Client: The site on my target has a cysteine at the end of a strand, with two arginines close by. How does a small helical binder fit around it?

The target is a PTS EIIB type-1 domain-containing protein from Pasteurellaceae: MFGLFKKTTKTESNETLPIDPADLLKALGGEGNIEQISSCITRLRAKLKDLSKVDSEALKTLGAAEVVNVSSGVQAIFGPLSADYAQALNKLLTKE

The starting minibinder has 74 residues: PYSEEEIKMILKAFMEWYKNGESDKADDLIEKVVKSRDRRLIRRMIELIIMILKIDGGNKELIFYVMILKKALN

Structure prediction before any mutation:
């Protein structure tokens, strides 16, 4: 009566981030500008080649409370979502 | 778990790093405090940050810290 072959097709969680990670990539100066993406408890941390390509206002419009310049890059204070954003960016950077 | 003296040193380190513009070190310290699961340390850190916010309101990163630390207590 009910023959359900359940291939657990886990659609990747459709919990969408509030923003598109591609917009984060663009605001950081594009894929070629990024050396490393990491995070801490409240900060998305980006090591970058050229800081002048960073659009800090775009980062703030995307939800960063502050954008902090450091010697080798920028740190965007997205709060608790920072790790999720770092993971999403790293996925984009490693896609073919 | 941390002793009272260790807690005081950790709180002082946070204040000094944050005040002196070493805010990325302060951010790393909050992550360690959360991971410690030491409820006394977490509570004391919340109290310190709330005190800072009363003097220097509008710092959104400090507000994020309080939210994260309170969640770690639950």
């Amino acid at each position: 009566m009910f023959g359900l072959f359940k291939k657990t097709t886990k659609t990747e969680s459709n919990e969408t981030l509030p923003i598109d990670p591609a917009d984060l990539l663009k605001a950081l100066g594009g894929e070629g500008n990024i050396e490393q993406i990491s995070s801490c408890i409240t900060r998305l941390r980006a090591k970058l080649k050229d800081l002048s390509k960073v659009d800090s206002e775009a980062l703030k419009t995307l939800g960063a409370a502050e954008v902090v310049n450091v010697s080798s890059g920028v740190q965007a204070i997205f709060g608790p979502l920072s790790a999720d954003y770092a993971q999403a960016l790293n996925k984009l950077l490693t896609k073919e | 778990p941390y002793s009272e003296e260790e807690i005081k040193m950790i709180l002082k380190a946070f204040m000094e790093w944050y005040k002196n513009g070493e805010s990325d070190k302060a951010d790393d310290l909050i992550e360690k405090v959360v991971k410690s699961r030491d409820r006394r340390l977490i509570r004391r850190m919340i109290e310190l940050i709330i005190m800072i916010l009363k003097i220097d309101g509008g710092n959104k990163e400090l507000i994020f810290y309080v939210m994260i630390l309170k969640k770690a207590l639950n």

Consultant: The structures and the effects of all edits are computed predictions, not measurements. Binder helix 2 lies against the target's Cys40, Ile41, Thr42, Arg43 and Arg45. Helix 4 also reaches target Ala65 and the stretch from Ile77 to Pro80.

Client: What happens with Asp27Val and Glu61Gln in the binder?

Consultant: Predicted binding is weaker. Binder Asp27 hydrogen-bonds to target Thr42 and the nearby backbone and forms a salt bridge with Arg45, while binder Glu61 pairs with Arg43. The mutant has no reliable pose. Losing two acids beside the arginines may be responsible, but the edits cannot be separated.

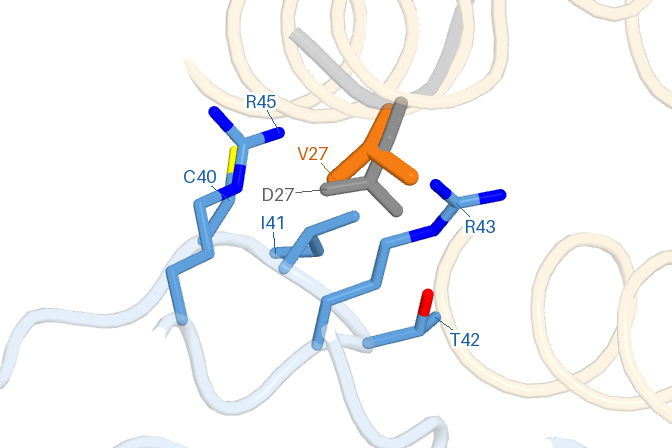
Asp27Val overlaid on the earlier pose near target Thr42, Arg43 and Arg45, with the old side chain gray, the new one orange and target residues blue. Each close-up shows one of several predicted models, with close polar atoms joined by dashes; some don't hold up in repeat predictions, and the text doesn't count them.

Client: And Asp24Leu with Glu31Phe?

Consultant: The pair is predicted to impair binding. On helix 2, Asp24 makes a backbone hydrogen bond to target Arg45, and Glu31 rests against target Cys40 and Ile41. Both replacements are hydrophobic and may suit this partly polar surface poorly, though the mutant's placement is uncertain.

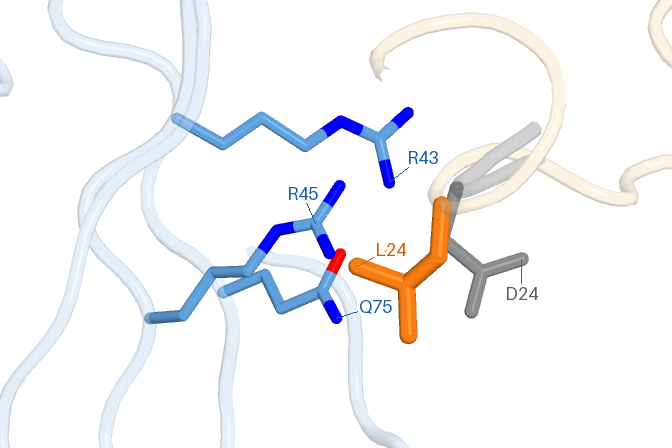
Asp24Leu overlaid on the earlier pose near target Arg43, Arg45 and Gln75.

Client: What about Asp27Glu with Lys60Met?

Consultant: The predicted effect is negative, with no dependable pose. Glutamate keeps the charge, but its extra carbon could misalign the hydrogen bonds around target Thr42. Lys60, on helix 4, touches target Ala65, and its replacement could also contribute.

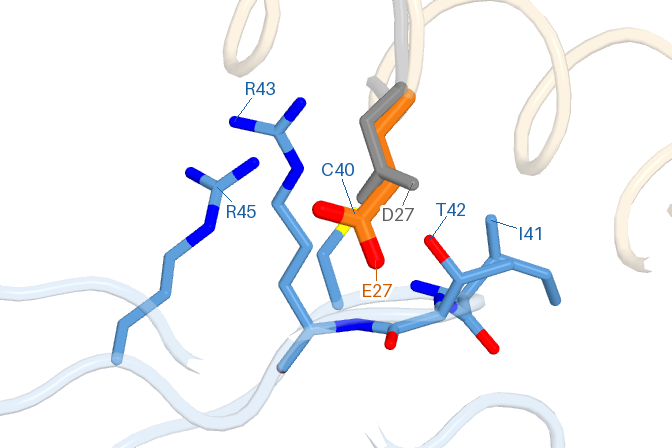
Asp27Glu overlaid on the earlier pose near target Cys40, Thr42 and Arg45.

Client: How do Lys12Met and Glu31Lys fare?

Consultant: Predicted binding is weaker, and the mutant cannot be placed confidently. Lys12, on helix 1, has no consistent target contact. That casts suspicion on the charge reversal at binder position 31, near an arginine-bearing site, without isolating it.

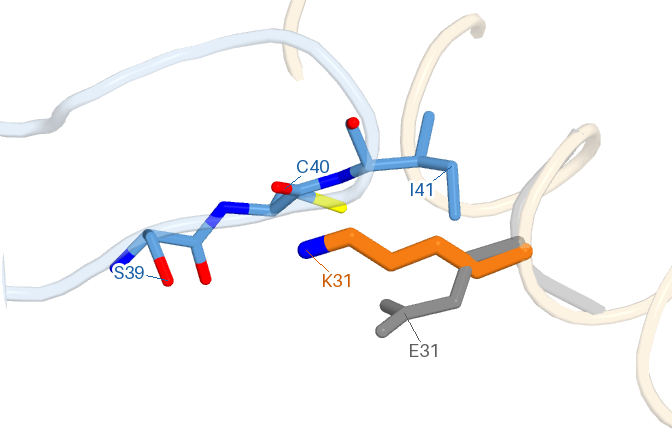
Glu31Lys overlaid on the earlier pose near target Ser39, Cys40 and Ile41.

Client: What does Phe64Leu do?

Consultant: It is predicted to impair binding. Phe64, on helix 4, lies across target Ile77, Phe78, Gly79 and Pro80. Leucine yields no trustworthy pose, perhaps because it covers less of that patch than a flat ring.

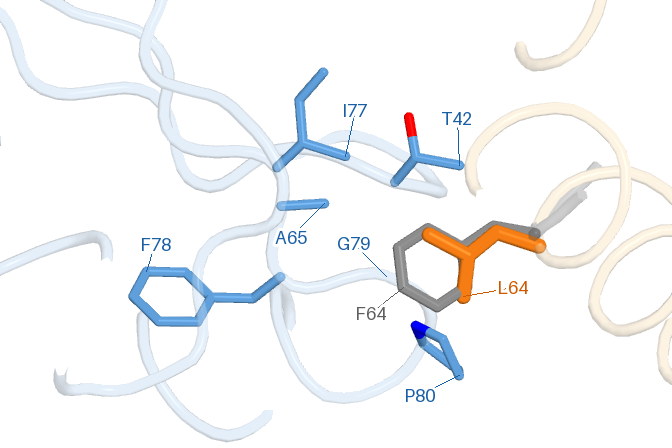
Phe64Leu beside target Ile77, Phe78, Gly79 and Pro80.

Client: And Phe64Trp?

Consultant: Predicted binding is stronger, so this mutant becomes the current lead. Tryptophan keeps those contacts and reaches target Ala65, suggesting that its broader ring covers the patch better. Elsewhere, binder Asp27 gains a salt bridge to Arg43, while binder Ile68 loses contact with Pro80.

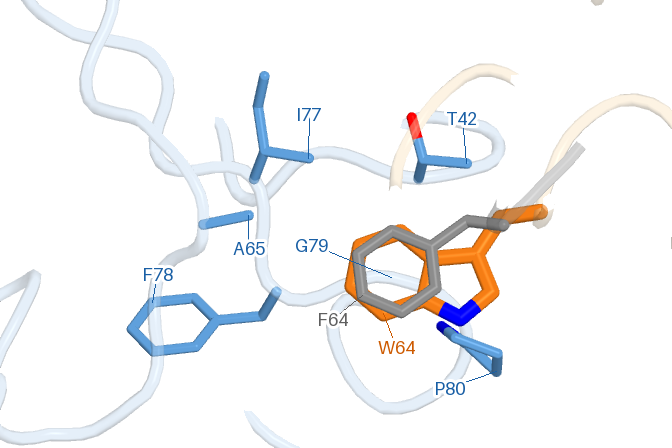
Phe64Trp beside target Ala65 and Ile77 through Pro80.

Client: From that lead, what about Trp64Asp?

Consultant: The predicted effect is strongly negative, and no convincing pose emerges. A short, charged side chain probably cannot replace the ring against the largely nonpolar patch around target Ile77 and Pro80.

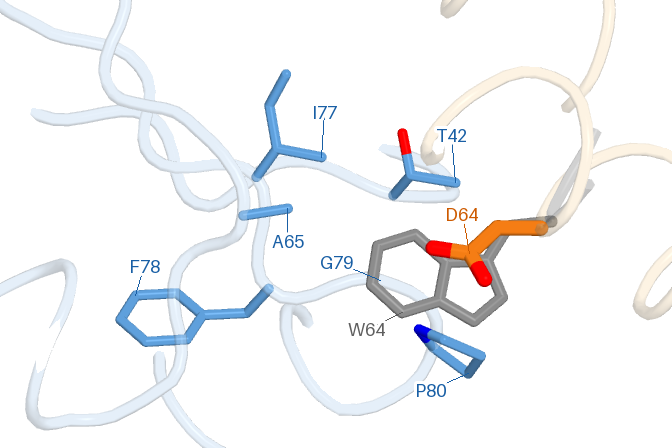
Trp64Asp beside target Ala65, Ile77 and Pro80.

Client: How about Asp24Ile with Ile68Arg?

Consultant: Predicted binding is much weaker. In the current lead, Asp24 touches target Val70, and Ile68, on helix 4, meets target Ile41. Arginine would put a charge at that hydrophobic contact, but the pose is uncertain and either edit could be responsible.

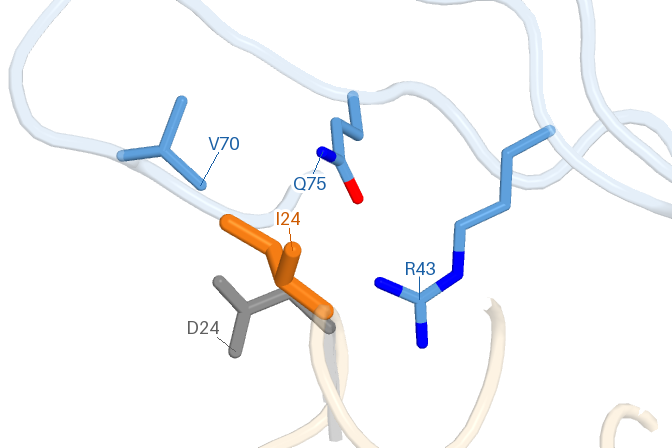
Asp24Ile overlaid on the earlier pose near target Arg43, Val70 and Gln75.

Client: What comes of Trp64Met?

Consultant: It is predicted to impair binding. Methionine touches target Thr42 and Ile77 but gives up Ala65 and Phe78 through Pro80. Binder Ser23 and Asp27 also lose polar links to Arg43. New contacts elsewhere, including binder Ile68 with Pro80, apparently do not compensate.

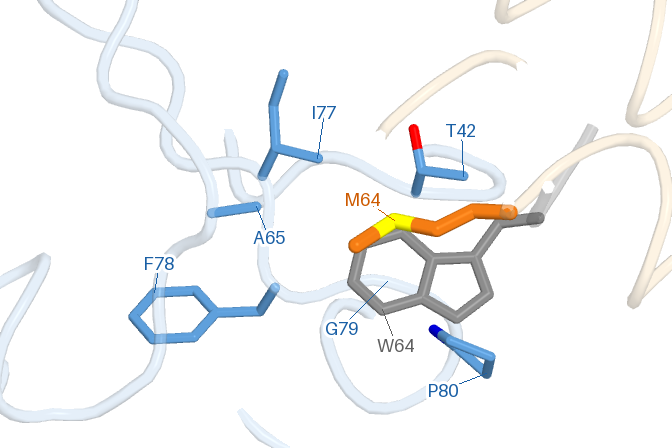
Trp64Met beside target Thr42, Ala65 and Ile77 through Pro80.

Client: And Glu31Asp?

Consultant: Predicted binding is essentially unchanged, so the current lead stays. The shorter acid still rests against target Cys40 and Ile41, suggesting that this contact does not need glutamate's full reach.

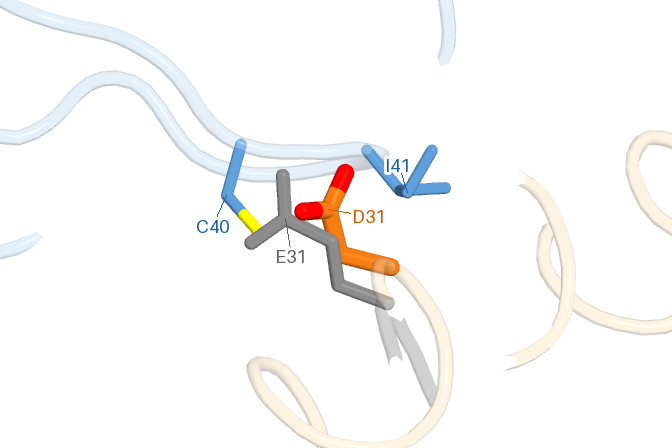
Glu31Asp beside target Cys40 and Ile41.

Client: What does Asp27Leu do?

Consultant: The predicted effect is sharply negative, with no reliable placement. The lead's Asp27 hydrogen-bonds to target Thr42 and forms salt bridges with both arginines. Leucine can do neither, and would probably leave those polar groups without a partner.

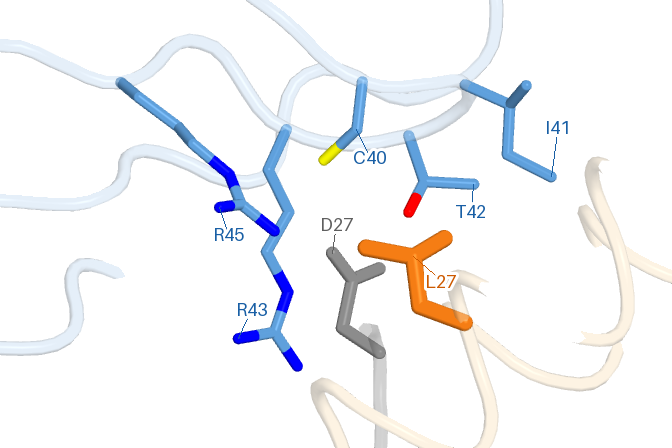
Asp27Leu beside target Thr42, Arg43 and Arg45.

Client: How does Trp64Ile compare?

Consultant: Predicted binding is far weaker, and the pose is unresolved. Isoleucine is hydrophobic, but its compact, branched shape probably cannot span target Ala65 to Pro80 as tryptophan does.

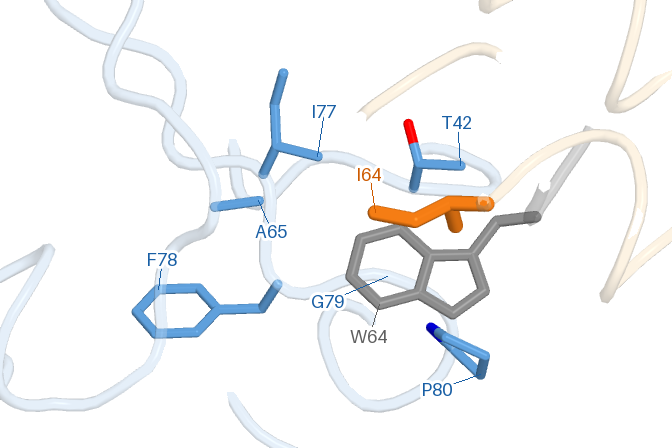
Trp64Ile beside target Ala65, Ile77 and Pro80.

Client: What about Asp27Ser with Tyr65Val?

Consultant: The predicted effect is about neutral, and neither edit is kept. Serine only grazes target Cys40, Ile41 and the arginines. On helix 4, valine just brushes Ile41 and Thr42, where tyrosine sat against Thr42. Binder Ser23 loses its backbone bond to Arg43, but binder Asp24 gains a salt bridge to Arg45 and a hydrogen bond to Gln75, which may offset the losses.

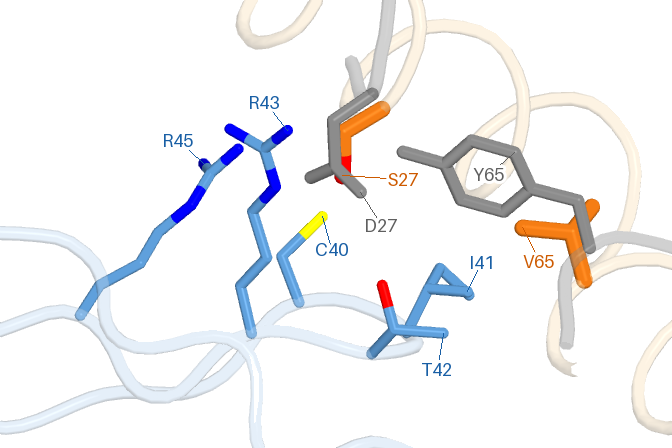
Asp27Ser and Tyr65Val beside target Cys40 through Arg43, and Arg45.

Client: And Asp27Asn with Glu31Gln?

Consultant: The pair is predicted to improve binding greatly, and joins Trp64 in the current lead. Asn27 gives up the salt bridges but hydrogen-bonds to target Thr42, Arg45 and the backbone of Cys40. Gln31 keeps the contacts with Cys40 and Ile41. An amide can both donate and accept hydrogen bonds and is cheaper to bury than an acid, which may explain the gain. Neither edit appears alone, so the credit belongs to the pair.

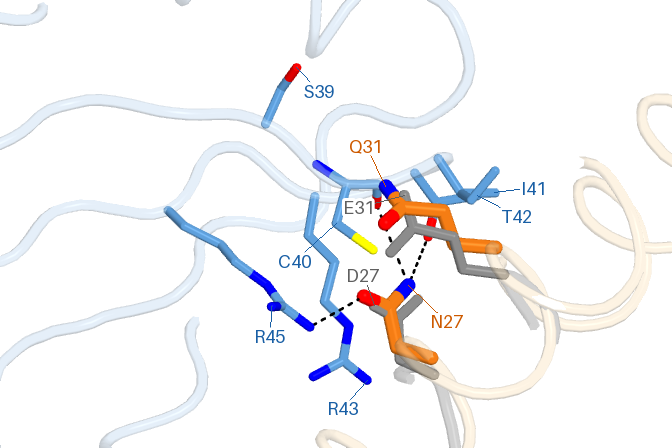
Asp27Asn and Glu31Gln beside target Cys40, Ile41, Thr42 and Arg45.

Client: From there, what does Trp64Tyr do?

Consultant: Predicted binding is much weaker, with no dependable pose. Tyrosine is aromatic, but its smaller ring or its hydroxyl may fit the patch around target Ile77 poorly. The contacts do not explain so large a drop.

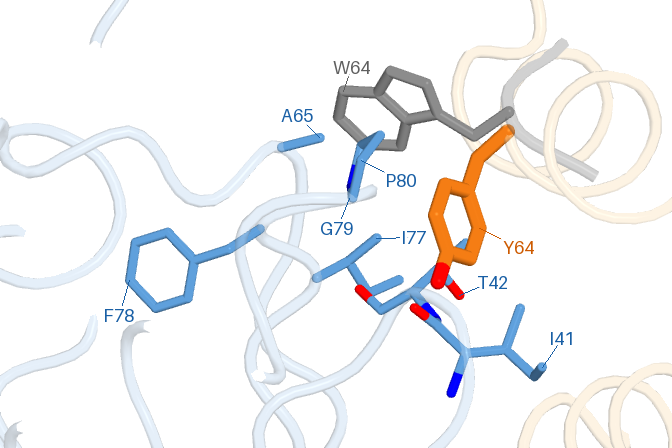
Trp64Tyr overlaid on the earlier pose near target Ala65 and Ile77 through Pro80.

Client: And Tyr65Arg?

Consultant: It is predicted to impair binding severely, leaving the placement uncertain. The lead's Tyr65 lies against target Ile41 and Thr42. Since valine is tolerated here alongside Ser27, the trouble may be arginine's length or its charge near target Arg43, more than the missing ring.

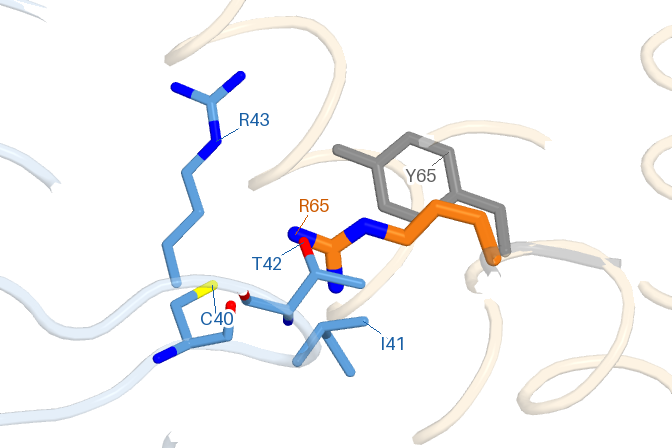
Tyr65Arg overlaid on the earlier pose near target Ile41, Thr42 and Arg43.

Client: Which design comes out best overall?

Consultant: The one carrying Asp27Asn, Glu31Gln and Phe64Trp. Its predicted binding is much stronger than the starting design's, and its interface is modelled with confidence.

Its sequence is: PYSEEEIKMILKAFMEWYKNGESDKANDLIQKVVKSRDRRLIRRMIELIIMILKIDGGNKELIWYVMILKKALN

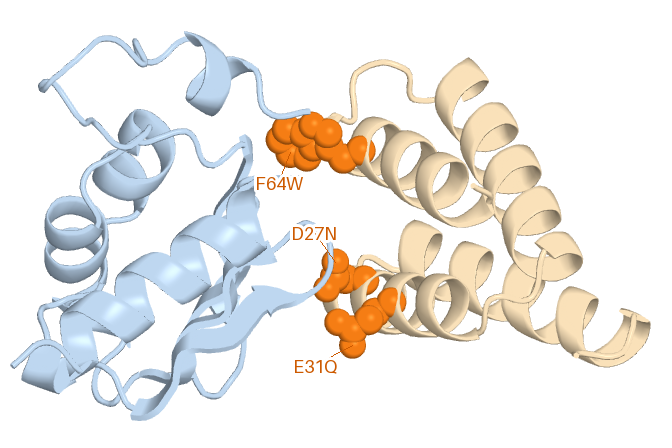
The whole final complex, with the target pale blue, the binder pale orange and the side chains that differ from the start as orange spheres.

Client: So what does this target want from a binder?

Consultant: The predictions favor tryptophan at binder position 64, spread across target Ala65 and Ile77 through Pro80. Phenylalanine does less well, and aliphatic side chains, aspartate and tyrosine are all disfavored.

At binder position 27, they favor a compact polar side chain facing target Cys40, Thr42 and the arginines. The best combination is Asn27 with Gln31, so nearby arginines do not always call for acids. Avoid leucine at 27. Valine or glutamate there, and phenylalanine or lysine at 31, are suspect, though they appear only alongside other edits.

Around this core, the best model keeps binder Asp28 paired with target Arg45, and binder Ser23 and Glu61 linked to Arg43. Binder Ile30, Val34, Tyr65 and Ile68 give target Ile41 a largely hydrophobic surround. The predictions favor keeping arginine out of that surround, clearly at position 65 and more tentatively at 68.